# Fitting a nanobody to a response regulator domain

A protein surface that mixes oily and charged groups poses a chemical problem: a binder must cover the former without stranding the latter away from water. The target here, a response regulatory domain-containing protein from the Terrabacteria group, presents such a site, largely helical, with leucine, methionine and aromatic rings among glutamates and lysines.

Target sequence: MSNKSILLIEYEANMREVLYISLTEIGGWKVTLADSIQKGIDLFMAIRPNAILLDTSTPETDALIFIEQLKQYSISQCIPILLITARASWFTPKELQQMGFAGAITKPFNPSTLPTQLSQLLGWSNNHVDH

Starting nanobody: EVQLVESGGGLVQPGGSLRLSCAASGFTISDDLMSWVRQAPGKGLEWVSYIFPDTGRKNYADSVKGRFTISRDNSKNTLYLQMNSLRAEDTASYYCARGGSGNGGRIVWGQGTLVTVSS

Predicted complex (target, then binder):
Amino acid sequence: MSNKSILLIEYEANMREVLYISLTEIGGWKVTLADSIQKGIDLFMAIRPNAILLDTSTPETDALIFIEQLKQYSISQCIPILLITARASWFTPKELQQMGFAGAITKPFNPSTLPTQLSQLLGWSNNHVDH
Amino acid sequence: EVQLVESGGGLVQPGGSLRLSCAASGFTISDDLMSWVRQAPGKGLEWVSYIFPDTGRKNYADSVKGRFTISRDNSKNTLYLQMNSLRAEDTASYYCARGGSGNGGRIVWGQGTLVTVSS
């Protein structure tokens, strides 16, 4: 099992289950589920995830609300937030950064390769010697 | 110091129009992500619209698409929100906001301007 943990915020139940299975069974990560932005905020303080995946299913404006609310907690500034959206290619990497996202995953995605995509976006693909 | 001052709110009938203005000082408005955010009575914040600094690309909440237009006038350092076909549910305090979370800084907020849509 990886020692990484993910907070997944996904409004749509079927997509939430597909993501959960992909990230846990293929990625080997611990995944905590939230079906709303408010539940995601509440869980964030309890679990202190290594990354947040956010799919608000409608315009990305809800994602900006989430990021602004998390900035009230100083620890949130170190935690990368990835956007899951059908419009991932509409944004440049610079635009995503300006919104507060570390990157984006387009829908539709391949559940079997999604963990590899996430590892690459998050920089989790290397084992580093800790000194 | 960075400051944002909103104006243009008021009482308007359903179906009416208003244009909100946000005068910016202490920074160049085209250098940052700029947004309109609203808060209806007794509700949380809703991100209504934003405009990117480089390309000027715009995005809108589904609830306002086709009715509201964000724009900026760089010569006046001013952000605008043109609101058409107003509905009772658009009643809210409207805030101009500078920045996103990408640089680690806090978003700078204006004091807001009240829009009331009532027959």
């Amino acid at each position: 099992m990886s020692n990484k943990s993910i907070l997944l915020i996904e409004y749509e139940a079927n997509m939430r289950e597909v993501l959960y299975i992909s990230l846990t069974e293929i990625g080997g990560w611990k995944v905590t589920l939230a079906d709303s932005i408010q539940k995601g905020i509440d869980l964030f303080m309890a679990i202190r995830p290594n990354a947040i995946l956010l799919d608000t299913s409608t315009p990305e404006t809800d994602a900006l609300i989430f990021i602004e609310q998390l900035k009230q907690y100083s620890i949130s500034q170190c935690i990368p937030i990835l956007l899951i959206t059908a419009r991932a290619s509409w944004f440049t990497p610079k635009e995503l950064q300006q919104m507060g996202f570390a990157g984006a995953i387009t829908k539709p995605f391949n559940p079997s390769t999604l963990p590899t995509q996430l590892s690459q976006l998050l920089g989790w693909s290397n084992n580093h010697v800790d000194h | 110091e960075v400051q944002l001052v909103e104006s243009g709110g008021g009482l308007v009938q359903p179906g009416g129009s208003l244009r909100l203005s946000c005068a910016a000082s202490g920074f160049t408005i085209s250098d940052d992500l700029m947004s309109w955010v609203r808060q209806a009575p007794g509700k949380g914040l809703e991100w209504v619209s934003y405009i990117f600094p480089d390309t000027g690309r715009k995005n809108y909440a589904d609830s306002v698409k086709g009715r509201f237009t964000i724009s900026r006038d760089n010569s006046k350092n001013t952000l605008y929100l043109q609101m058409n076909s107003l509905r009772a549910e658009d009643t809210a305090s409207y805030y101009c906001a500078r920045g996103g979370s990408g640089n680690g800084g806090r978003i700078v907020w204006g004091q807001g301007t009240l829009v009331t849509v009532s027959s």

Residues are numbered sequentially along each chain, not by an antibody scheme. All structures and outcomes are computed, and none has been tested by experiment. Each step mutates the baseline, meaning the best design so far.

## CDR3 and the tip of CDR2

Step 1. Relative to the baseline, D54E+G100V is predicted to strongly disfavor complex formation. In the starting model, binder Asp54 forms a salt bridge with target Lys94, while binder Gly100 grazes target Lys71 and Gln98. Glutamate keeps the charge, whereas valine adds bulk and restricts the backbone. The variant has no reliable pose, and the two effects cannot be separated here.

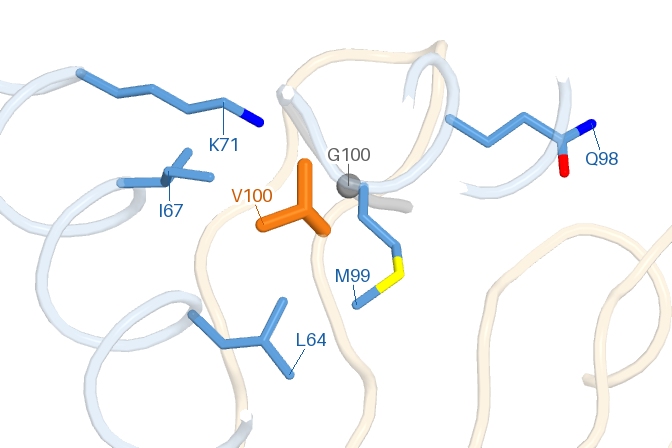
G100V near target Leu64, Ile67, Lys71, Gln98 and Met99, with the old side chain gray, the new one orange and target residues blue. Dashes in these pictures mark polar contacts in a single prediction; only those that persist from model to model count as bonds in the text.

Step 2. Here G99L+I107D sharply lowers predicted binding. Binder Gly99 has no steady contact in the baseline, but Ile107 rests against target Glu68. Aspartate would put a negative charge beside that glutamate, and leucine may crowd the base of CDR3. With no dependable model of the variant, both explanations are inferences.

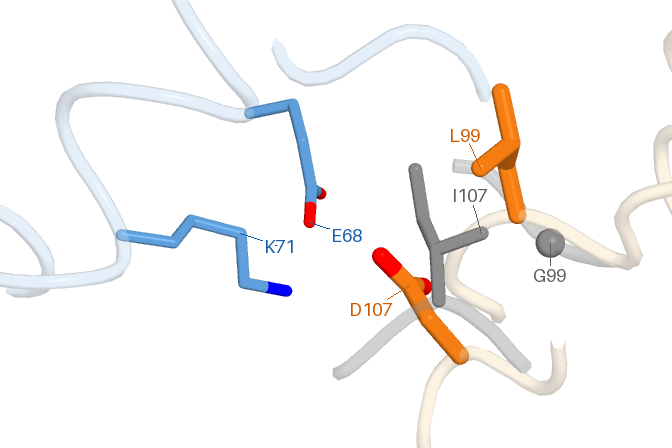
I107D and G99L laid onto the earlier pose, with target Glu68 and Lys71.

Step 3. The P53A+S101F variant may well bind more tightly than the baseline, the calculation suggests. Binder Ser101 lay against target Ile67 and Lys71. In a shifted pose, its replacement Phe101 packs against target Glu60 and Met99 and forms a backbone-to-backbone hydrogen bond with Met99. Binder Pro53 leaned on target Gln98, and Ala53 now hydrogen-bonds to that residue through its backbone.

The shift also brings binder Leu33 onto target Gln98 and Met99, and binder Val37 onto target Leu64. Binder Trp47 and Tyr50 leave Leu64, and binder Phe52 leaves target Trp90. The new ring plausibly buries more oily surface, and alanine supplies an amide hydrogen that proline lacks, but neither mutation can be credited alone. Both enter the baseline.

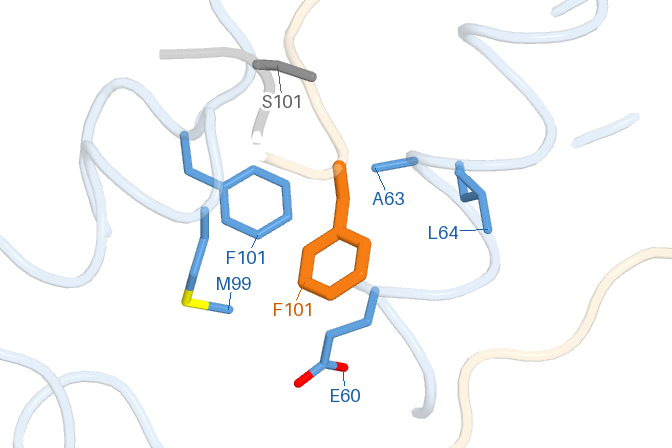
S101F, with the old binder laid onto the new pose, near target Glu60, Ala63, Leu64, Met99 and Phe101.

Step 4. Placed in this new baseline, G100V+I107D appears highly unfavorable to predicted binding. Binder Gly100 now brushes target Gln98, Met99 and Gly100, while binder Ile107 lightly touches target Leu64, Glu68 and Lys71. No convincing pose emerges for the variant, so the baseline stands.

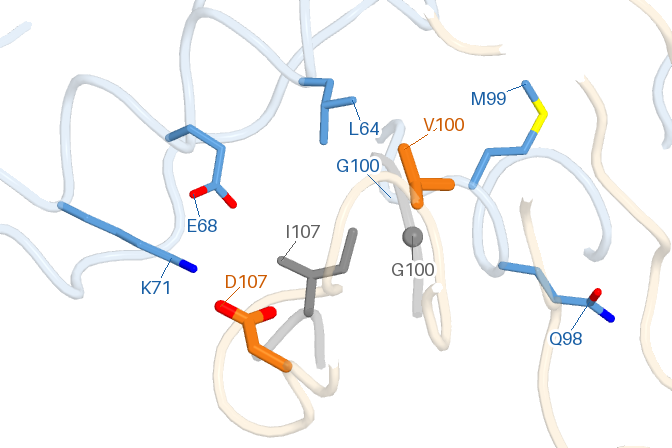
G100V and I107D laid onto the earlier pose, with target Leu64, Glu68, Lys71, Gln98, Met99 and Gly100.

Step 5. Computationally, the binder carrying G99L alone compares very unfavorably with the baseline. Binder Gly99 makes only glancing contact with target Gln98, yet leucine leaves the complex without a trustworthy pose. A lost contact hardly explains this. More likely, the loop needs the small size or backbone freedom of glycine.

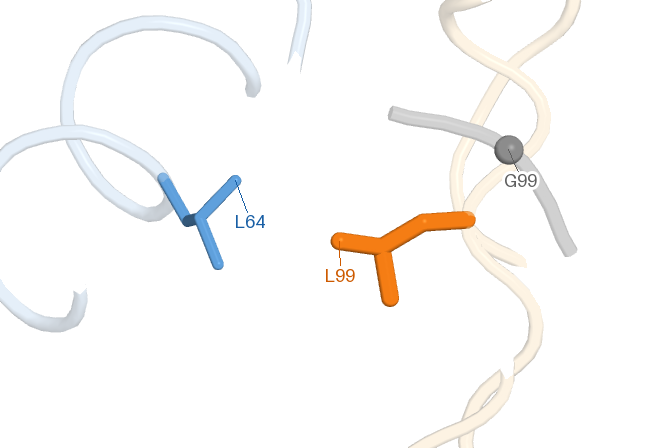
G99L beside target Leu64.

## CDR1 and the flanks of CDR3

Step 6. L33M+G100V amounts to a large predicted loss for binding. Binder Met33 covers target Gln98 and Met99 as leucine did, and Val100 reaches target Leu64, but the pose moves. Binder Trp47 gains Leu64 while losing its backbone hydrogen bond to target Thr61. Binder Tyr50 leaves target Met99, and binder Phe101 trades target Glu60 for Ile67. The new contacts, including a hydrogen bond from binder Thr55 to target Glu95, apparently do not repay the disruption.

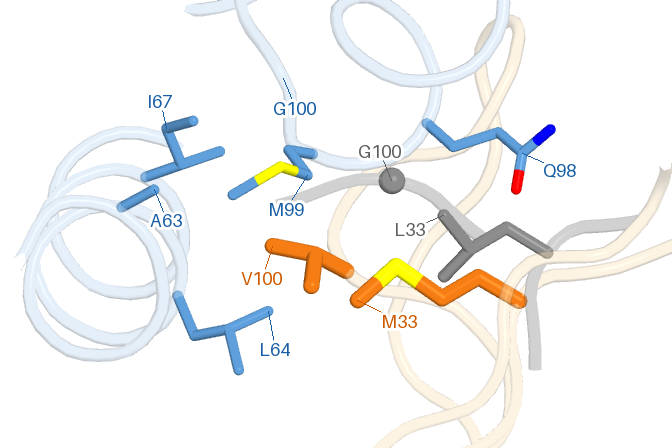
L33M and G100V with target Ala63, Leu64, Ile67, Gln98, Met99 and Gly100.

Step 7. Relative to the current baseline, G99L+I107D seems to disfavor complex formation in the model. Binder Leu99 only skims target Glu68 and Lys71. Binder Asp107 gains a salt bridge with Lys71 but also sits near the like charge of Glu68, which probably offsets the benefit. The pose shifts, moving binder Trp47 from target Glu60 and Thr61 onto Leu64, Ile65 and Glu68, and taking binder Val37 off Leu64. The penalty is milder than for G99L alone, so these effects do not simply add.

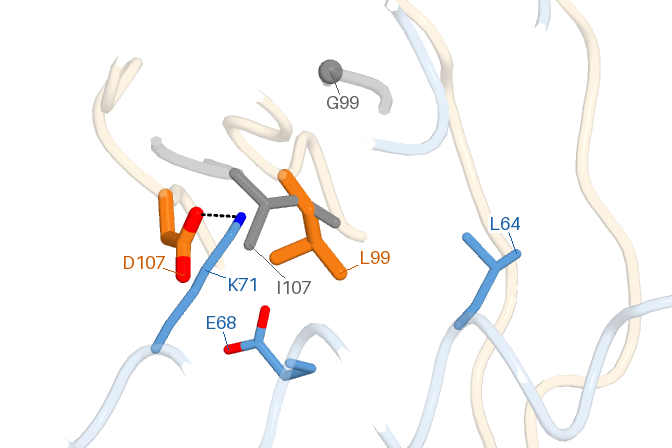
I107D and G99L with target Leu64, Glu68 and Lys71.

Step 8. Here L33M+I107D lowers computed binding. Binder Met33 keeps target Gln98 and Met99 and extends to Leu64, while Asp107 finds no lasting partner. The binder again repositions: its Trp47 and Tyr50 settle on target Leu64, Val37 leaves it, and Trp47 loses its hold on target Glu60 and Thr61.

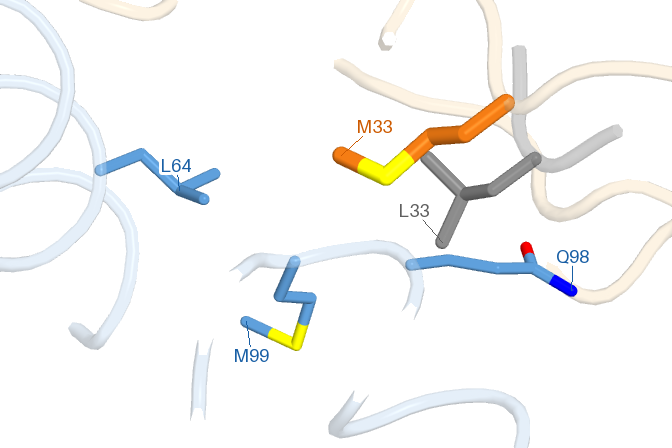
L33M with target Leu64, Gln98 and Met99.

Step 9. Taken alone, the G100V variant is expected to bind far less tightly than the baseline. The light touch of binder Gly100 on target residues 98 to 100 gives way to no credible pose at all. Valine is therefore enough to cause a large predicted loss, perhaps because its branched side chain distorts the loop just before binder Phe101.

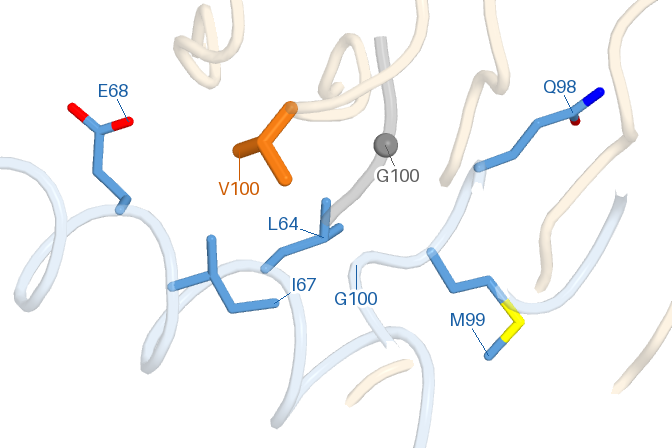
G100V with target Leu64, Ile67, Glu68, Gln98, Met99 and Gly100.

Step 10. It seems that L33M by itself is inconsequential for predicted binding. Methionine and leucine are nonpolar and similar in size, and either one at binder position 33 lies against target Gln98 and Met99. This suggests that the partner mutations drove the losses in steps 6 and 8. The baseline keeps leucine.

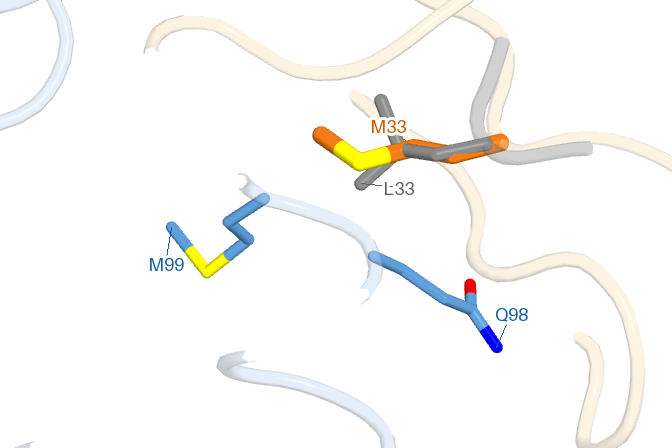
L33M against target Gln98 and Met99.

Step 11. Computationally, the binder carrying G99F+G105D fares far worse than the baseline. Binder Gly99 just reaches target Gln98, Gly105 has no persistent contact, and the variant yields no reliable pose. Phenylalanine at 99 may crowd the loop as leucine seems to, although the aspartate could also contribute.

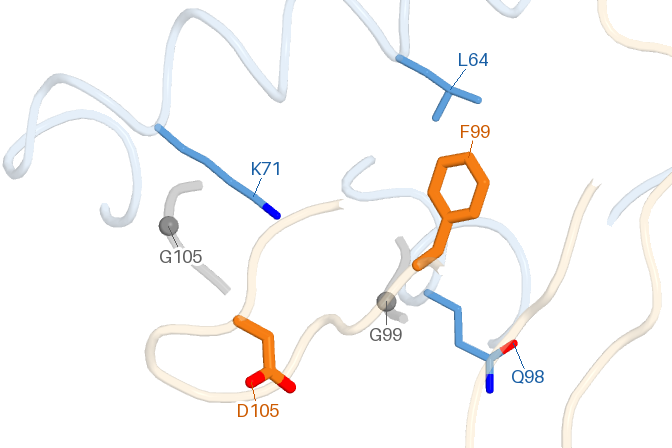
G99F and G105D with target Leu64, Lys71 and Gln98.

Step 12. I107D alone is a large loss for predicted binding. Binder Ile107 only fringes target Leu64, Glu68 and Lys71, but with aspartate the complex cannot be modelled with confidence. A carboxylate probably suits neither the oily leucine nor the acidic glutamate, despite the nearby lysine.

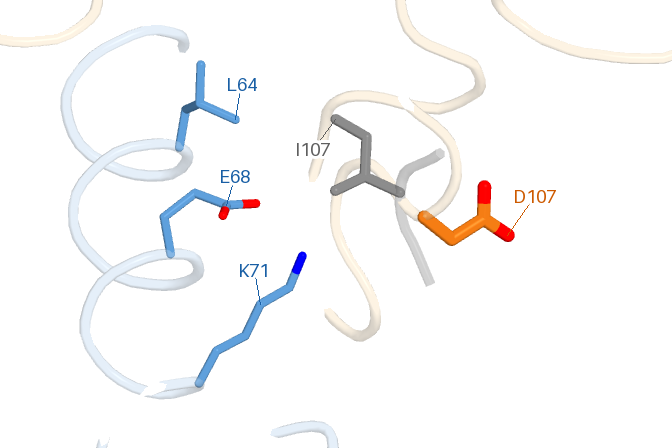
I107D laid onto the earlier pose, with target Leu64, Glu68 and Lys71.

## CDR2 and its target partners

Step 13. Relative to the baseline, K58T seems to leave modelled complex formation essentially unaffected. Binder Lys58 has no regular partner, and threonine merely brushes target Trp90. The position appears too peripheral for this swap to matter, and lysine stays.

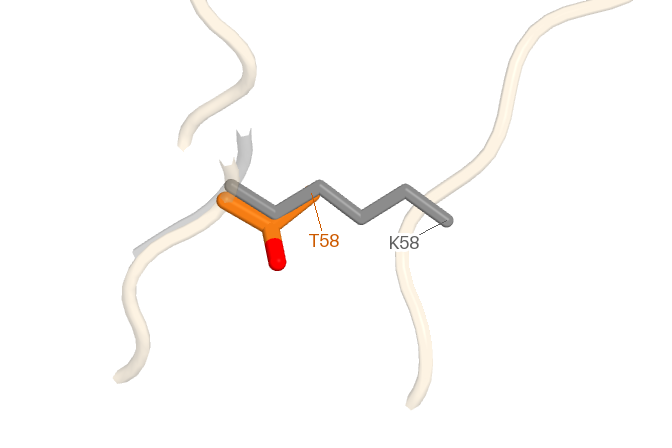
K58T, with no target residue close enough to be drawn.

Step 14. Here R57I+F101M greatly lowers predicted binding. In the baseline, binder Arg57 forms a salt bridge with target Glu95 and a hydrogen bond to the backbone of target Trp90, and an isoleucine side chain can make neither. Methionine also replaces the rigid ring of binder Phe101, which lay on target Glu60 and Met99. No dependable pose results, and either mutation could be responsible.

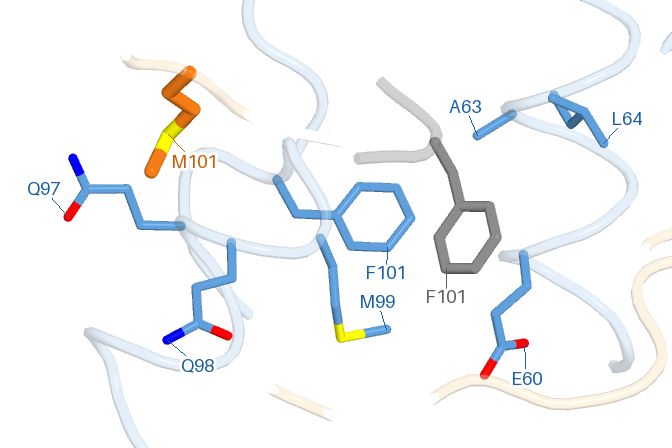
F101M laid onto the earlier pose, with target Glu60, Ala63, Leu64, Gln98, Met99 and Phe101.

Step 15. The Y50H+A53S variant may well bind much less tightly than the baseline, by prediction. Binder Tyr50 hydrogen-bonds to target Glu60 and packs against both it and Met99, while binder Ala53 bonds through its backbone to target Gln98. Serine could in principle keep that backbone bond, whereas histidine shortens the reach of position 50. The variant has no convincing pose in which to check either idea.

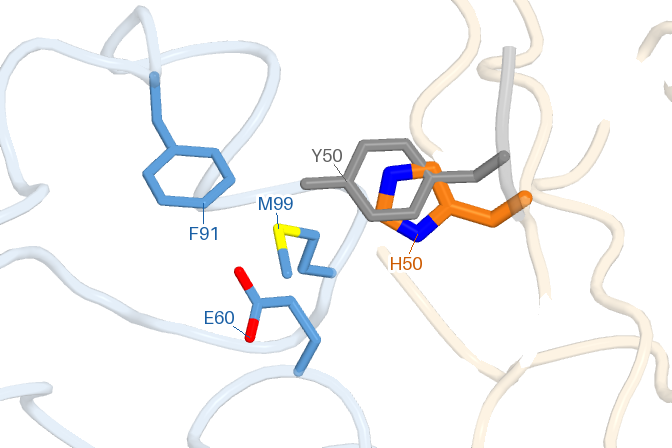
Y50H with target Glu60, Phe91 and Met99.

Step 16. It seems that D54Y, placed in the baseline, is favorable to predicted binding. Binder Asp54, salt-bridged to target Lys94 at the start, hardly touches it by now, so little is given up. Tyr54 makes no steady contact itself, but nearby binder Phe52 regains its packing on target Trp90. The benefit may be indirect, through the positioning of CDR2, although the contacts do not establish this. D54Y joins the baseline.

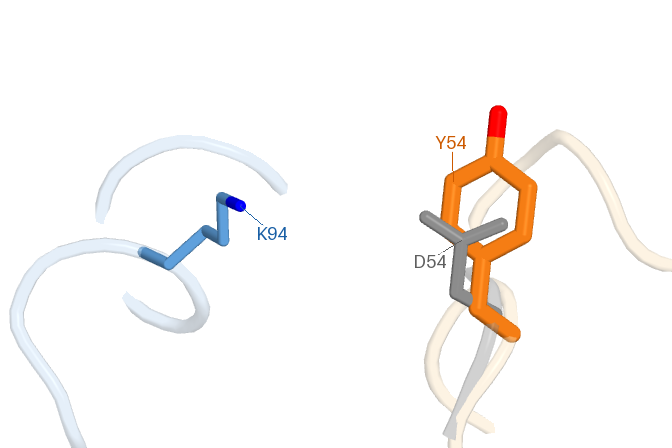
D54Y near target Lys94.

Step 17. Computationally, the binder carrying Y50H compares very poorly with the updated baseline and has no reliable pose. Histidine, shorter and more polar than tyrosine, probably cannot both reach target Glu60 and cover Met99. This mutation could by itself account for the loss in step 15, which leaves A53S unjudged.

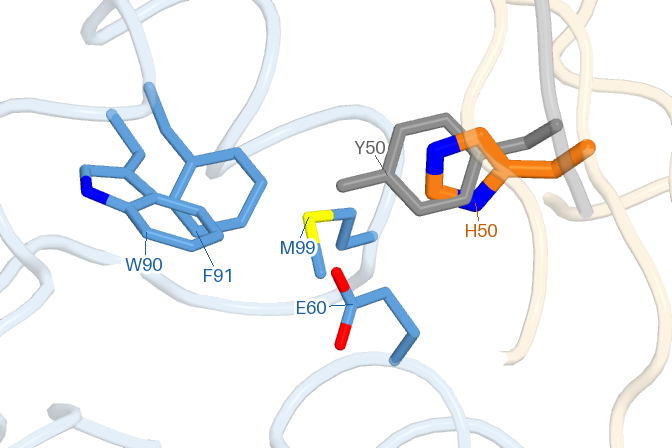
Y50H with target Glu60, Trp90, Phe91 and Met99.

## The interface as a whole

The best design carries P53A+D54Y+S101F. It is predicted to bind far better than the starting nanobody, although confidence in its modelled interface is only moderate.

Final sequence: EVQLVESGGGLVQPGGSLRLSCAASGFTISDDLMSWVRQAPGKGLEWVSYIFAYTGRKNYADSVKGRFTISRDNSKNTLYLQMNSLRAEDTASYYCARGGFGNGGRIVWGQGTLVTVSS

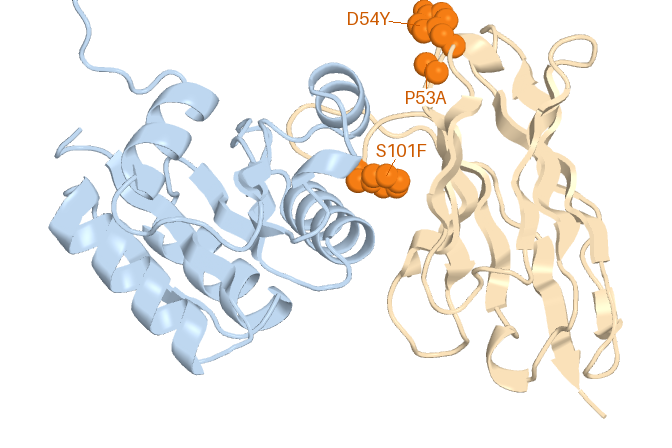
The final complex, with the target pale blue, the binder pale orange and side chains that differ from the start as orange spheres.

The predictions favor a binder that surrounds target Met99 with aromatic and nonpolar side chains: Tyr50, Phe52, Phe101, and leucine or methionine at 33. Binder Tyr50 and Trp47 also hydrogen-bond to target Glu60, while binder Val37, Phe101 and Trp109 cover target Leu64. Binder Arg57 supplies a positive charge for target Glu95 and joins Phe52 and Asn59 against target Trp90. Backbone hydrogen bonds link binder Ala53 to target Gln98, binder Phe101 and Gly102 to target Met99, and binder Asn103 to target Gly100. Of these binder residues, Tyr50 has the clearest support from a single mutation.

At the binder's margins, the predictions favor tyrosine over aspartate at 54, glycine at 99 and 100, and nonpolar isoleucine at 107, while 58 accepts lysine or threonine. They argue against larger side chains at those two glycines, aspartate at 107 near target Glu68, histidine at 50, and replacing Arg57 and Phe101 together.